# Antibody replacements against a cytoplasmic protein from Ferrimonas

The target is a cytoplasmic protein from Ferrimonas: MSDNISQSAPIESIAAYLKQVHGYDQARAWQEAETVVAEFKKMQRLGYIQGWYFDEQGHLDLIPSDDVLHRLGNK

The starting antibody Fv, numbered sequentially along each chain: VH: EVQLVQSGAEVKKPGSSVKVSCKASGGSSDDEAISWVRQAPGQGLEWMGGIILDLDIANYAQKFQGRVTITADESTSTAYMELSSLRSEDTAVYYCARSDVADRHLFDSWGQGTLVTVSS VL: NFMLTQPHSVSESPGKTVTISCTRSSGSIGSKWVYWYQQRPGSAPTTVIYRDDQRPSGVPDRFSGSIDSSSNSASLTISGLKTEDEADYYCQSEVGWWSGPVFGGGTKLTVL

All structures and binding effects described here are computed, and only experiments could confirm them.

## Step 1: Heavy-chain D31E

The heavy-chain replacement D31E, in CDR-H1, ranks about level with the starting design, which remains the reference. Asp31 hydrogen-bonds to target Tyr48, whereas the longer glutamate forms a salt bridge with target Arg71. One polar contact appears to be exchanged for another of similar value.

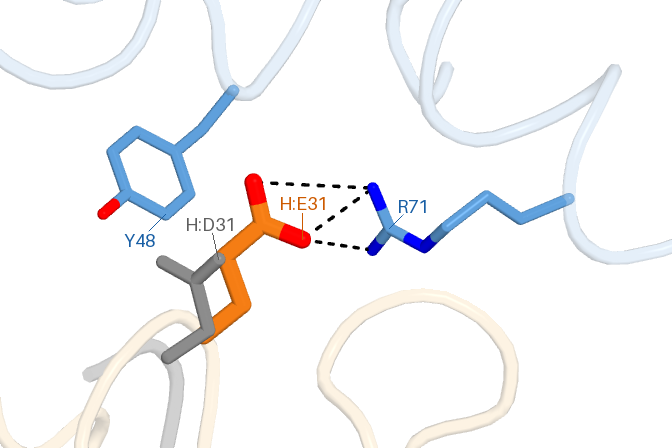
Heavy-chain D31E beside target Tyr48 and Arg71, with the old side chain gray, the new one orange and target residues blue. These views use one predicted model apiece and draw its polar contacts as dashes; the description keeps to bonds found in a majority of the models.

## Step 2: Heavy-chain A102V and light-chain G30S

Together, heavy-chain A102V in CDR-H3 and light-chain G30S in CDR-L1 are predicted to boost binding greatly, and both enter the reference. Ala102 rests against target Arg71, while valine also covers Val68 and Leu72 on the same helix. Ser30 only grazes target Lys75. Other light-chain contacts shift: Trp33 gains target Gly73, Trp97 trades target Met43 for Val68, Trp98 leaves target Phe40, and Ser99 loses its bond to target Leu60. Fuller nonpolar packing is a plausible cause, but neither replacement can be credited alone.

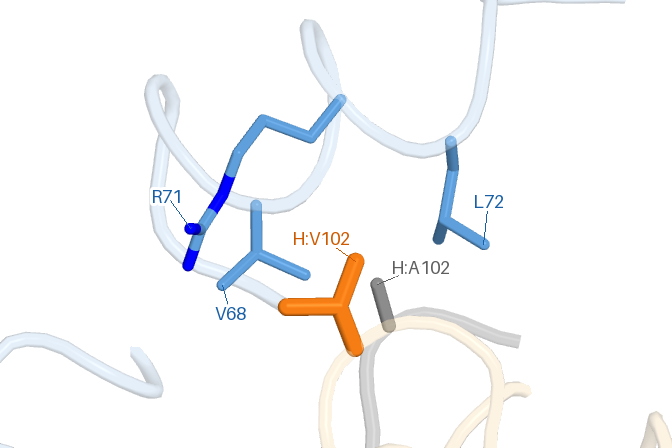
Heavy-chain A102V with target Val68, Arg71 and Leu72.

## Step 3: Heavy-chain I57V

Heavy-chain I57V, in CDR-H2, ranks far worse and is dropped. Ile57 lies against Glu39 and Met43 on a target helix, but the valine variant cannot be placed reliably on the target. The missing methyl group may be needed to fill this space.

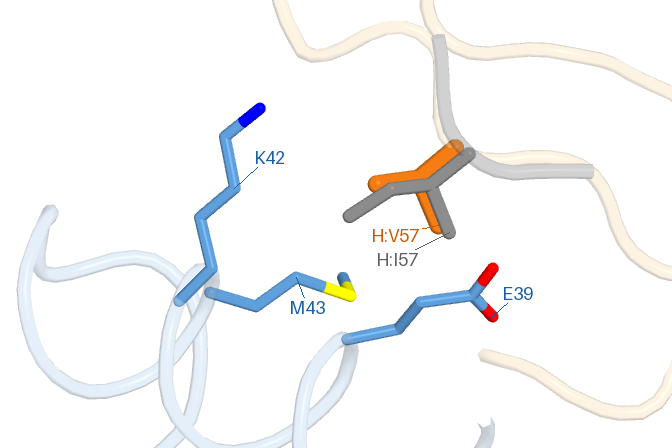
Heavy-chain I57V with target Glu39, Lys42 and Met43.

## Step 4: Heavy-chain V102W

The calculation disfavors heavy-chain V102W, so valine stays. Tryptophan keeps target Val68 and Arg71 and reaches Tyr48, but gives up Leu72. Light-chain Trp97 also loses target Val68, although the contacts lost in step 2 return. A compact branched side chain seems to fit this helical surface better than a broad ring.

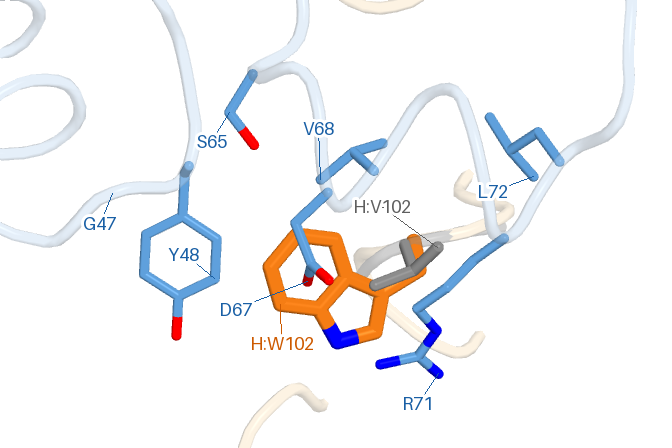
Heavy-chain V102W with target residues including Tyr48, Val68, Arg71 and Leu72.

## Step 5: Heavy-chain V102A and light-chain W33F

Combining heavy-chain V102A with light-chain W33F in CDR-L1 is predicted to impair binding, and neither is kept. Alanine only brushes the helix that valine covers. Trp33 hydrogen-bonds to the backbone of target Leu72 and lies against Leu72, Gly73 and Lys75; phenylalanine, whose ring has no donor, retains only Lys75. Packing also shifts around light-chain Trp97. Either reduction in size could contribute to the decline.

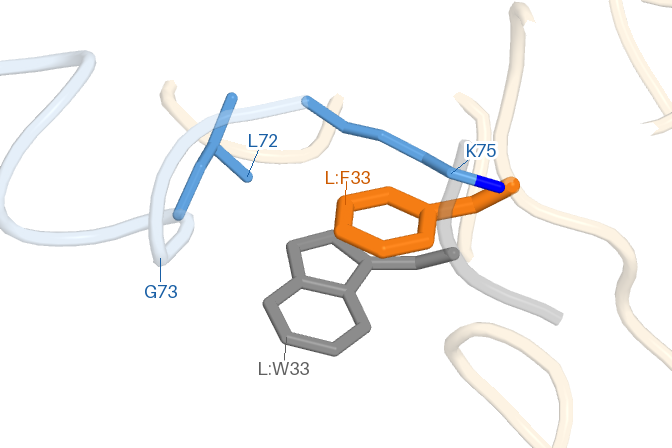
Light-chain W33F with target Leu72, Gly73 and Lys75.

## Step 6: Heavy-chain L55Y and light-chain W33Q

Heavy-chain L55Y in CDR-H2, paired with light-chain W33Q, is far inferior by the score, and the reference stands. Leu55 meets target Leu46 and Tyr48 while its backbone bonds to target Lys42. The variant docks differently, with Tyr55 against target Ala38, Glu39 and Lys42, and Gln33 lacking a consistent partner. Disturbing separate packing sites at once may undo the original arrangement.

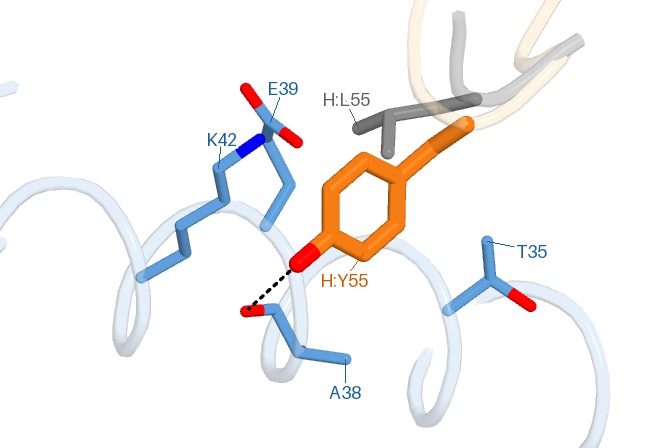
Heavy-chain L55Y with target Thr35, Ala38, Glu39 and Lys42, the old binder overlaid on the new pose.

## Step 7: Heavy-chain I57V and light-chain R51K

With heavy-chain I57V and light-chain R51K in CDR-L2, the design ranks far worse and is set aside. Val57 touches target Glu39 but no longer Met43. Lys51 bonds to the backbone of target Leu72, a residue that arginine packs against. Since I57V alone carries a large penalty, it could account for this result, leaving the effect of lysine uncertain.

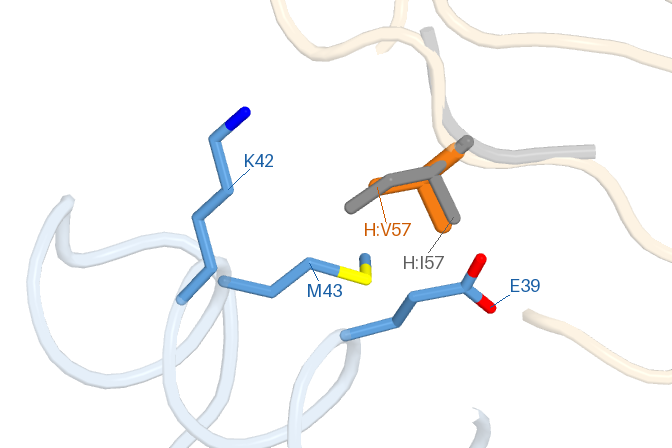
Heavy-chain I57V beside target Glu39, Lys42 and Met43.

## Step 8: Light-chain W97S

Light-chain W97S, in CDR-L3, is predicted to diminish binding sharply and is discarded. Trp97 spans a nonpolar patch formed by target Ile49, Leu62, Pro64 and Val68. With serine, no dependable binding geometry emerges, probably because so small and polar a side chain cannot cover that patch.

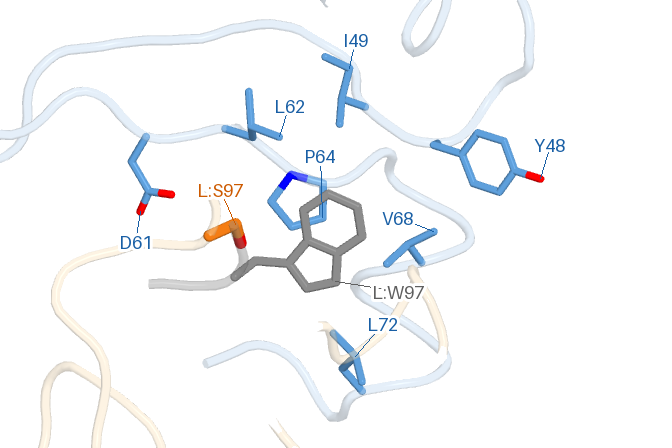
Light-chain W97S with target residues including Ile49, Leu62, Pro64 and Val68.

## Step 9: Light-chain W97Y

Light-chain W97Y is favored by the calculation and joins the reference. Of tryptophan's partners, tyrosine keeps target Leu62, and it adds packing with target Met43 and a bond from its own backbone to target Asp61. Heavy-chain Ile52 now reaches target Met43. In the light chain, Trp98 recovers target Phe40 and Ser99 its bond to target Leu60, though Trp33 loses its bond to target Leu72. The smaller ring may let CDR-L3 settle along the target strand while still covering nonpolar surface.

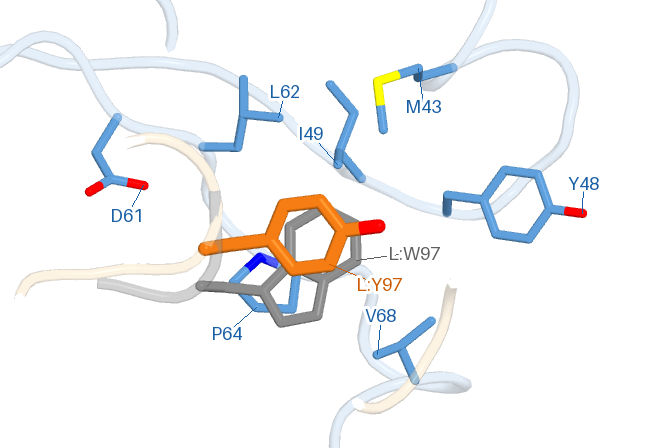
Light-chain W97Y with target residues including Met43, Asp61 and Leu62.

## Step 10: Light-chain K32R

In CDR-L1, light-chain K32R is predicted to improve binding and is carried forward. Lys32 bonds to target Lys75 through its own backbone, whereas arginine bonds to that residue's backbone. Light-chain Trp33 and Arg51 gain bonds to the target backbone at Leu72 and Arg71, respectively, and light-chain Tyr97 gains target Pro64. Arginine preserves the positive charge and offers more hydrogen-bond donors, which may help organize this end of the target.

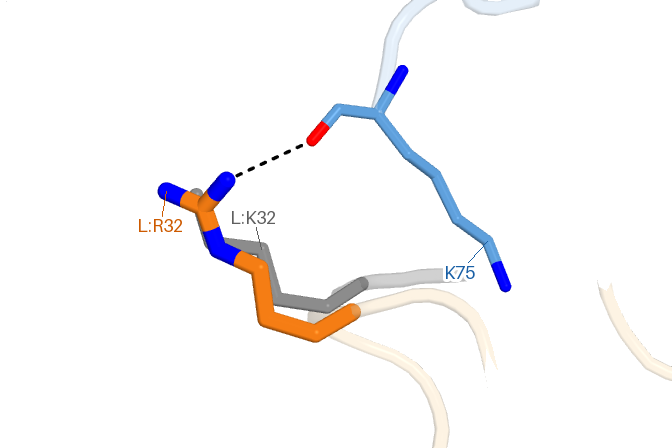
Light-chain K32R with target Lys75.

## Step 11: Heavy-chain D103T

Heavy-chain D103T, in CDR-H3, is strongly disfavored by the calculation, so aspartate remains. Asp103 sits against target Leu72, which threonine scarcely reaches. This modest contact change does not explain so large a penalty; the charge or the loop's shape may matter.

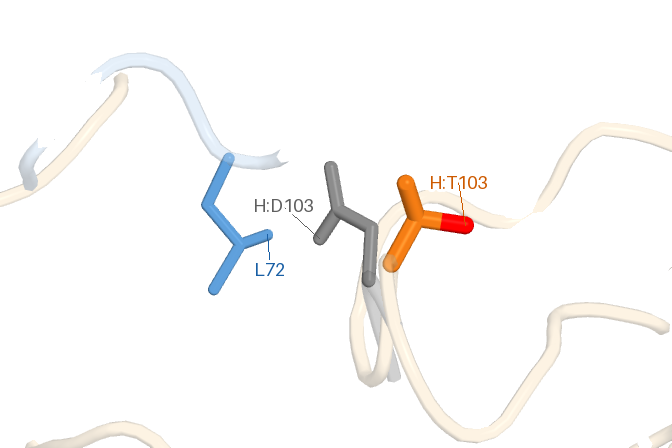
Heavy-chain D103T with target Leu72.

## Step 12: Light-chain Y97F

Light-chain Y97F is inferior by the score and is not adopted. Both residues contact target Leu62, Pro64, Val68 and Leu72 and bond through their backbone to target Asp61. Light-chain Trp98, however, loses target Phe40. The direct contacts reveal no role for the hydroxyl, which might instead help position the loop.

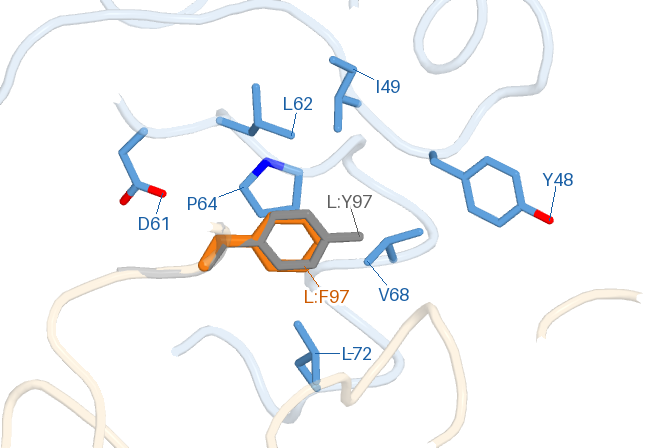
Light-chain Y97F with target residues including Asp61, Leu62, Pro64, Val68 and Leu72.

## Step 13: Light-chain G96A

Light-chain G96A, in CDR-L3, ranks far worse, leaving the reference unchanged. Gly96 makes only glancing contact with target Asp61, yet the alanine variant has no well-defined placement. Glycine may permit a backbone conformation or close approach that a methyl group obstructs.

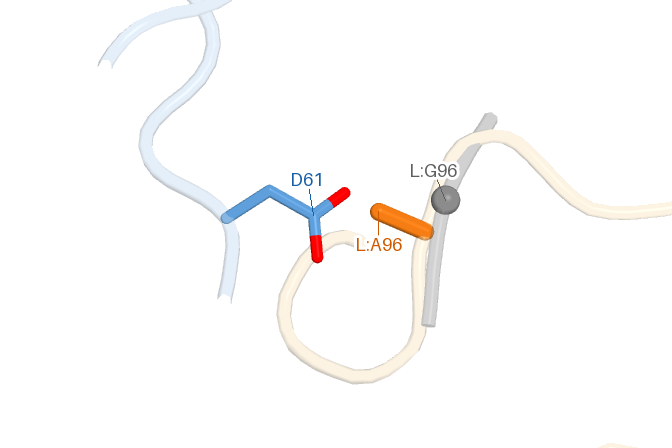
Light-chain G96A near target Asp61, the variant overlaid on the earlier design's pose.

## Step 14: Heavy-chain L55Q

Heavy-chain L55Q is predicted to impair binding severely, and leucine is retained. Leu55 nestles against target Leu46 and Tyr48, while glutamine leaves the modelled complex uncertain. A polar amide is probably a poor substitute on this hydrophobic surface, because burying it costs hydrogen bonds to water.

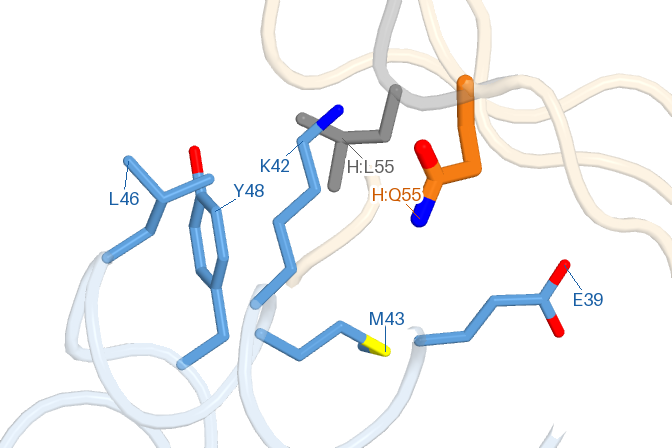
Heavy-chain L55Q near target Lys42, Leu46 and Tyr48, the variant overlaid on the earlier design's pose.

## Step 15: Light-chain W33Y and Y97F

The light-chain pair W33Y and Y97F ranks worse and is left behind. Tyr33 preserves the bond to the backbone of target Leu72 and the contact with Lys75, but packs against Leu72 in place of Gly73. Phe97 loses target Leu72, and light-chain Trp98 stops packing against target Asp61. Y97F is already disfavored alone, so the share due to W33Y is unclear.

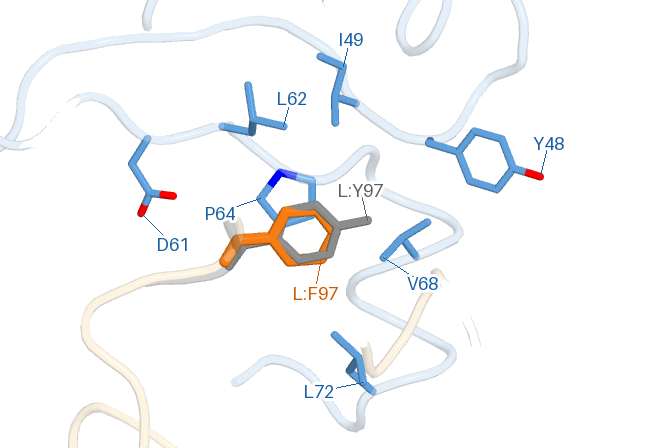
Light-chain Y97F beside target residues including Asp61, Leu62, Val68 and Leu72.

## Step 16: Light-chain S99D

The calculation heavily disfavors light-chain S99D in CDR-L3, and serine stays. Ser99 hydrogen-bonds to target Asp61 and the backbone of target Leu60; the variant yields no trustworthy arrangement. Aspartate lacks the hydroxyl donor and would bring negative charge close to Asp61, a likely source of repulsion.

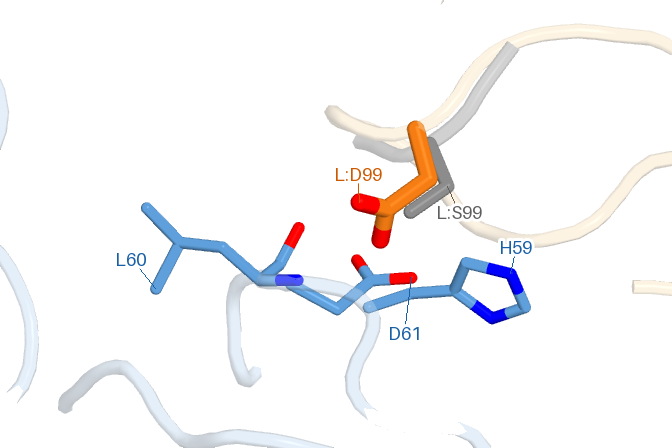
Light-chain S99D near target His59, Leu60 and Asp61, the variant overlaid on the earlier design's pose.

## Step 17: Light-chain W98I

Light-chain W98I is predicted to diminish binding greatly and is not kept. Trp98 bridges the target's helix at Phe40 and Met43 and its strand at Asp61 and Leu62, with its own backbone bonded to Asp61. The isoleucine variant cannot be positioned with confidence, suggesting that this span needs the broad indole ring.

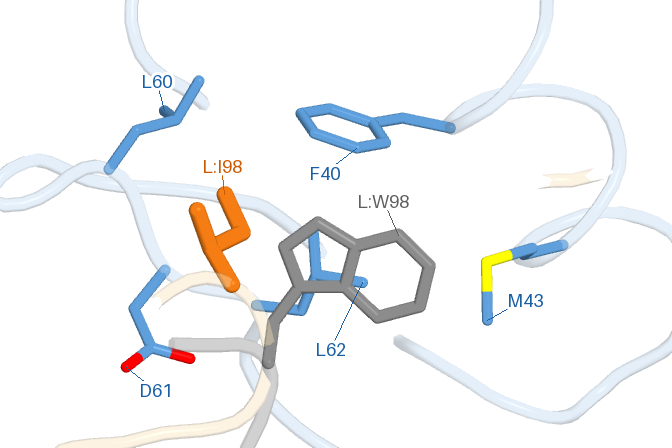
Light-chain W98I near target Phe40, Met43, Asp61 and Leu62, the variant overlaid on the earlier design's pose.

## Step 18: Heavy-chain I57M and light-chain W33Y

Heavy-chain I57M with light-chain W33Y is inferior by the score, and the reference holds. Met57 keeps target Glu39 and Met43, while Tyr33 keeps its hydrogen bond and again shifts its packing from target Gly73 to Leu72. Heavy-chain Ile52 loses target Met43, and light-chain Arg51 its bond to target Arg71. These indirect losses may explain the decline, which cannot be assigned to either replacement.

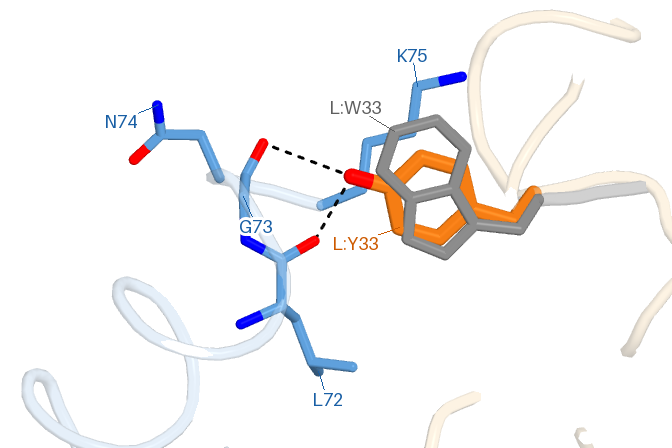
Light-chain W33Y with target Leu72, Gly73, Asn74 and Lys75.

## The design with heavy-chain A102V and light-chain G30S, K32R and W97Y

The reference from step 10 is the best design overall. It ranks far better than the start, and its interface is predicted with confidence.

Its sequence: VH: EVQLVQSGAEVKKPGSSVKVSCKASGGSSDDEAISWVRQAPGQGLEWMGGIILDLDIANYAQKFQGRVTITADESTSTAYMELSSLRSEDTAVYYCARSDVVDRHLFDSWGQGTLVTVSS VL: NFMLTQPHSVSESPGKTVTISCTRSSGSISSRWVYWYQQRPGSAPTTVIYRDDQRPSGVPDRFSGSIDSSSNSASLTISGLKTEDEADYYCQSEVGYWSGPVFGGGTKLTVL

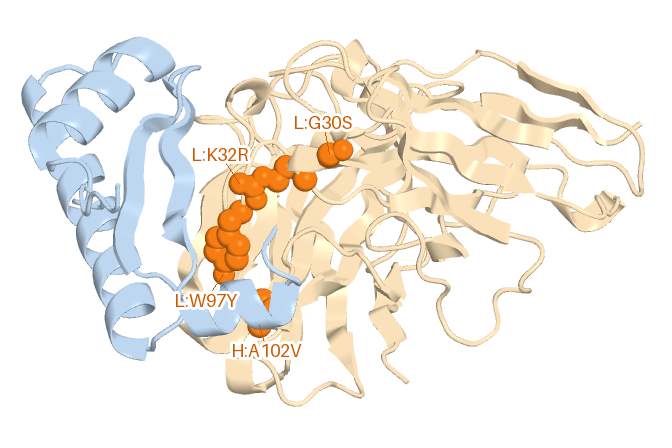
The final complex, with the target pale blue, the binder pale orange and side chains that differ from the start as orange spheres.

## What this target wants from a binder

Along the target strand from His59 to Pro64, the predictions favor a closely fitted light-chain CDR-L3: glycine at 96, tyrosine at 97, tryptophan at 98 and a small hydrogen-bond donor, serine, at 99. At 97, tyrosine outranks both tryptophan and phenylalanine.

Against the target helices, they favor branched nonpolar heavy-chain residues: Leu55 by target Leu46 and Tyr48, Ile57 by target Glu39 and Met43, and Val102 by target Arg71 and Leu72. Heavy-chain Asp103 is also preferred, for reasons the contacts leave open. The target backbone from Arg71 to Lys75 is met by donors in light-chain Arg32, Trp33 and Arg51.

In the heavy chain, the predictions argue against a polar residue at 55, a shorter one at 57, a bulky ring at 102 and threonine at 103. In the light chain, they argue against adding a side chain at 96, removing the aromatic rings at 97 or 98, and placing an acid at 99 beside target Asp61.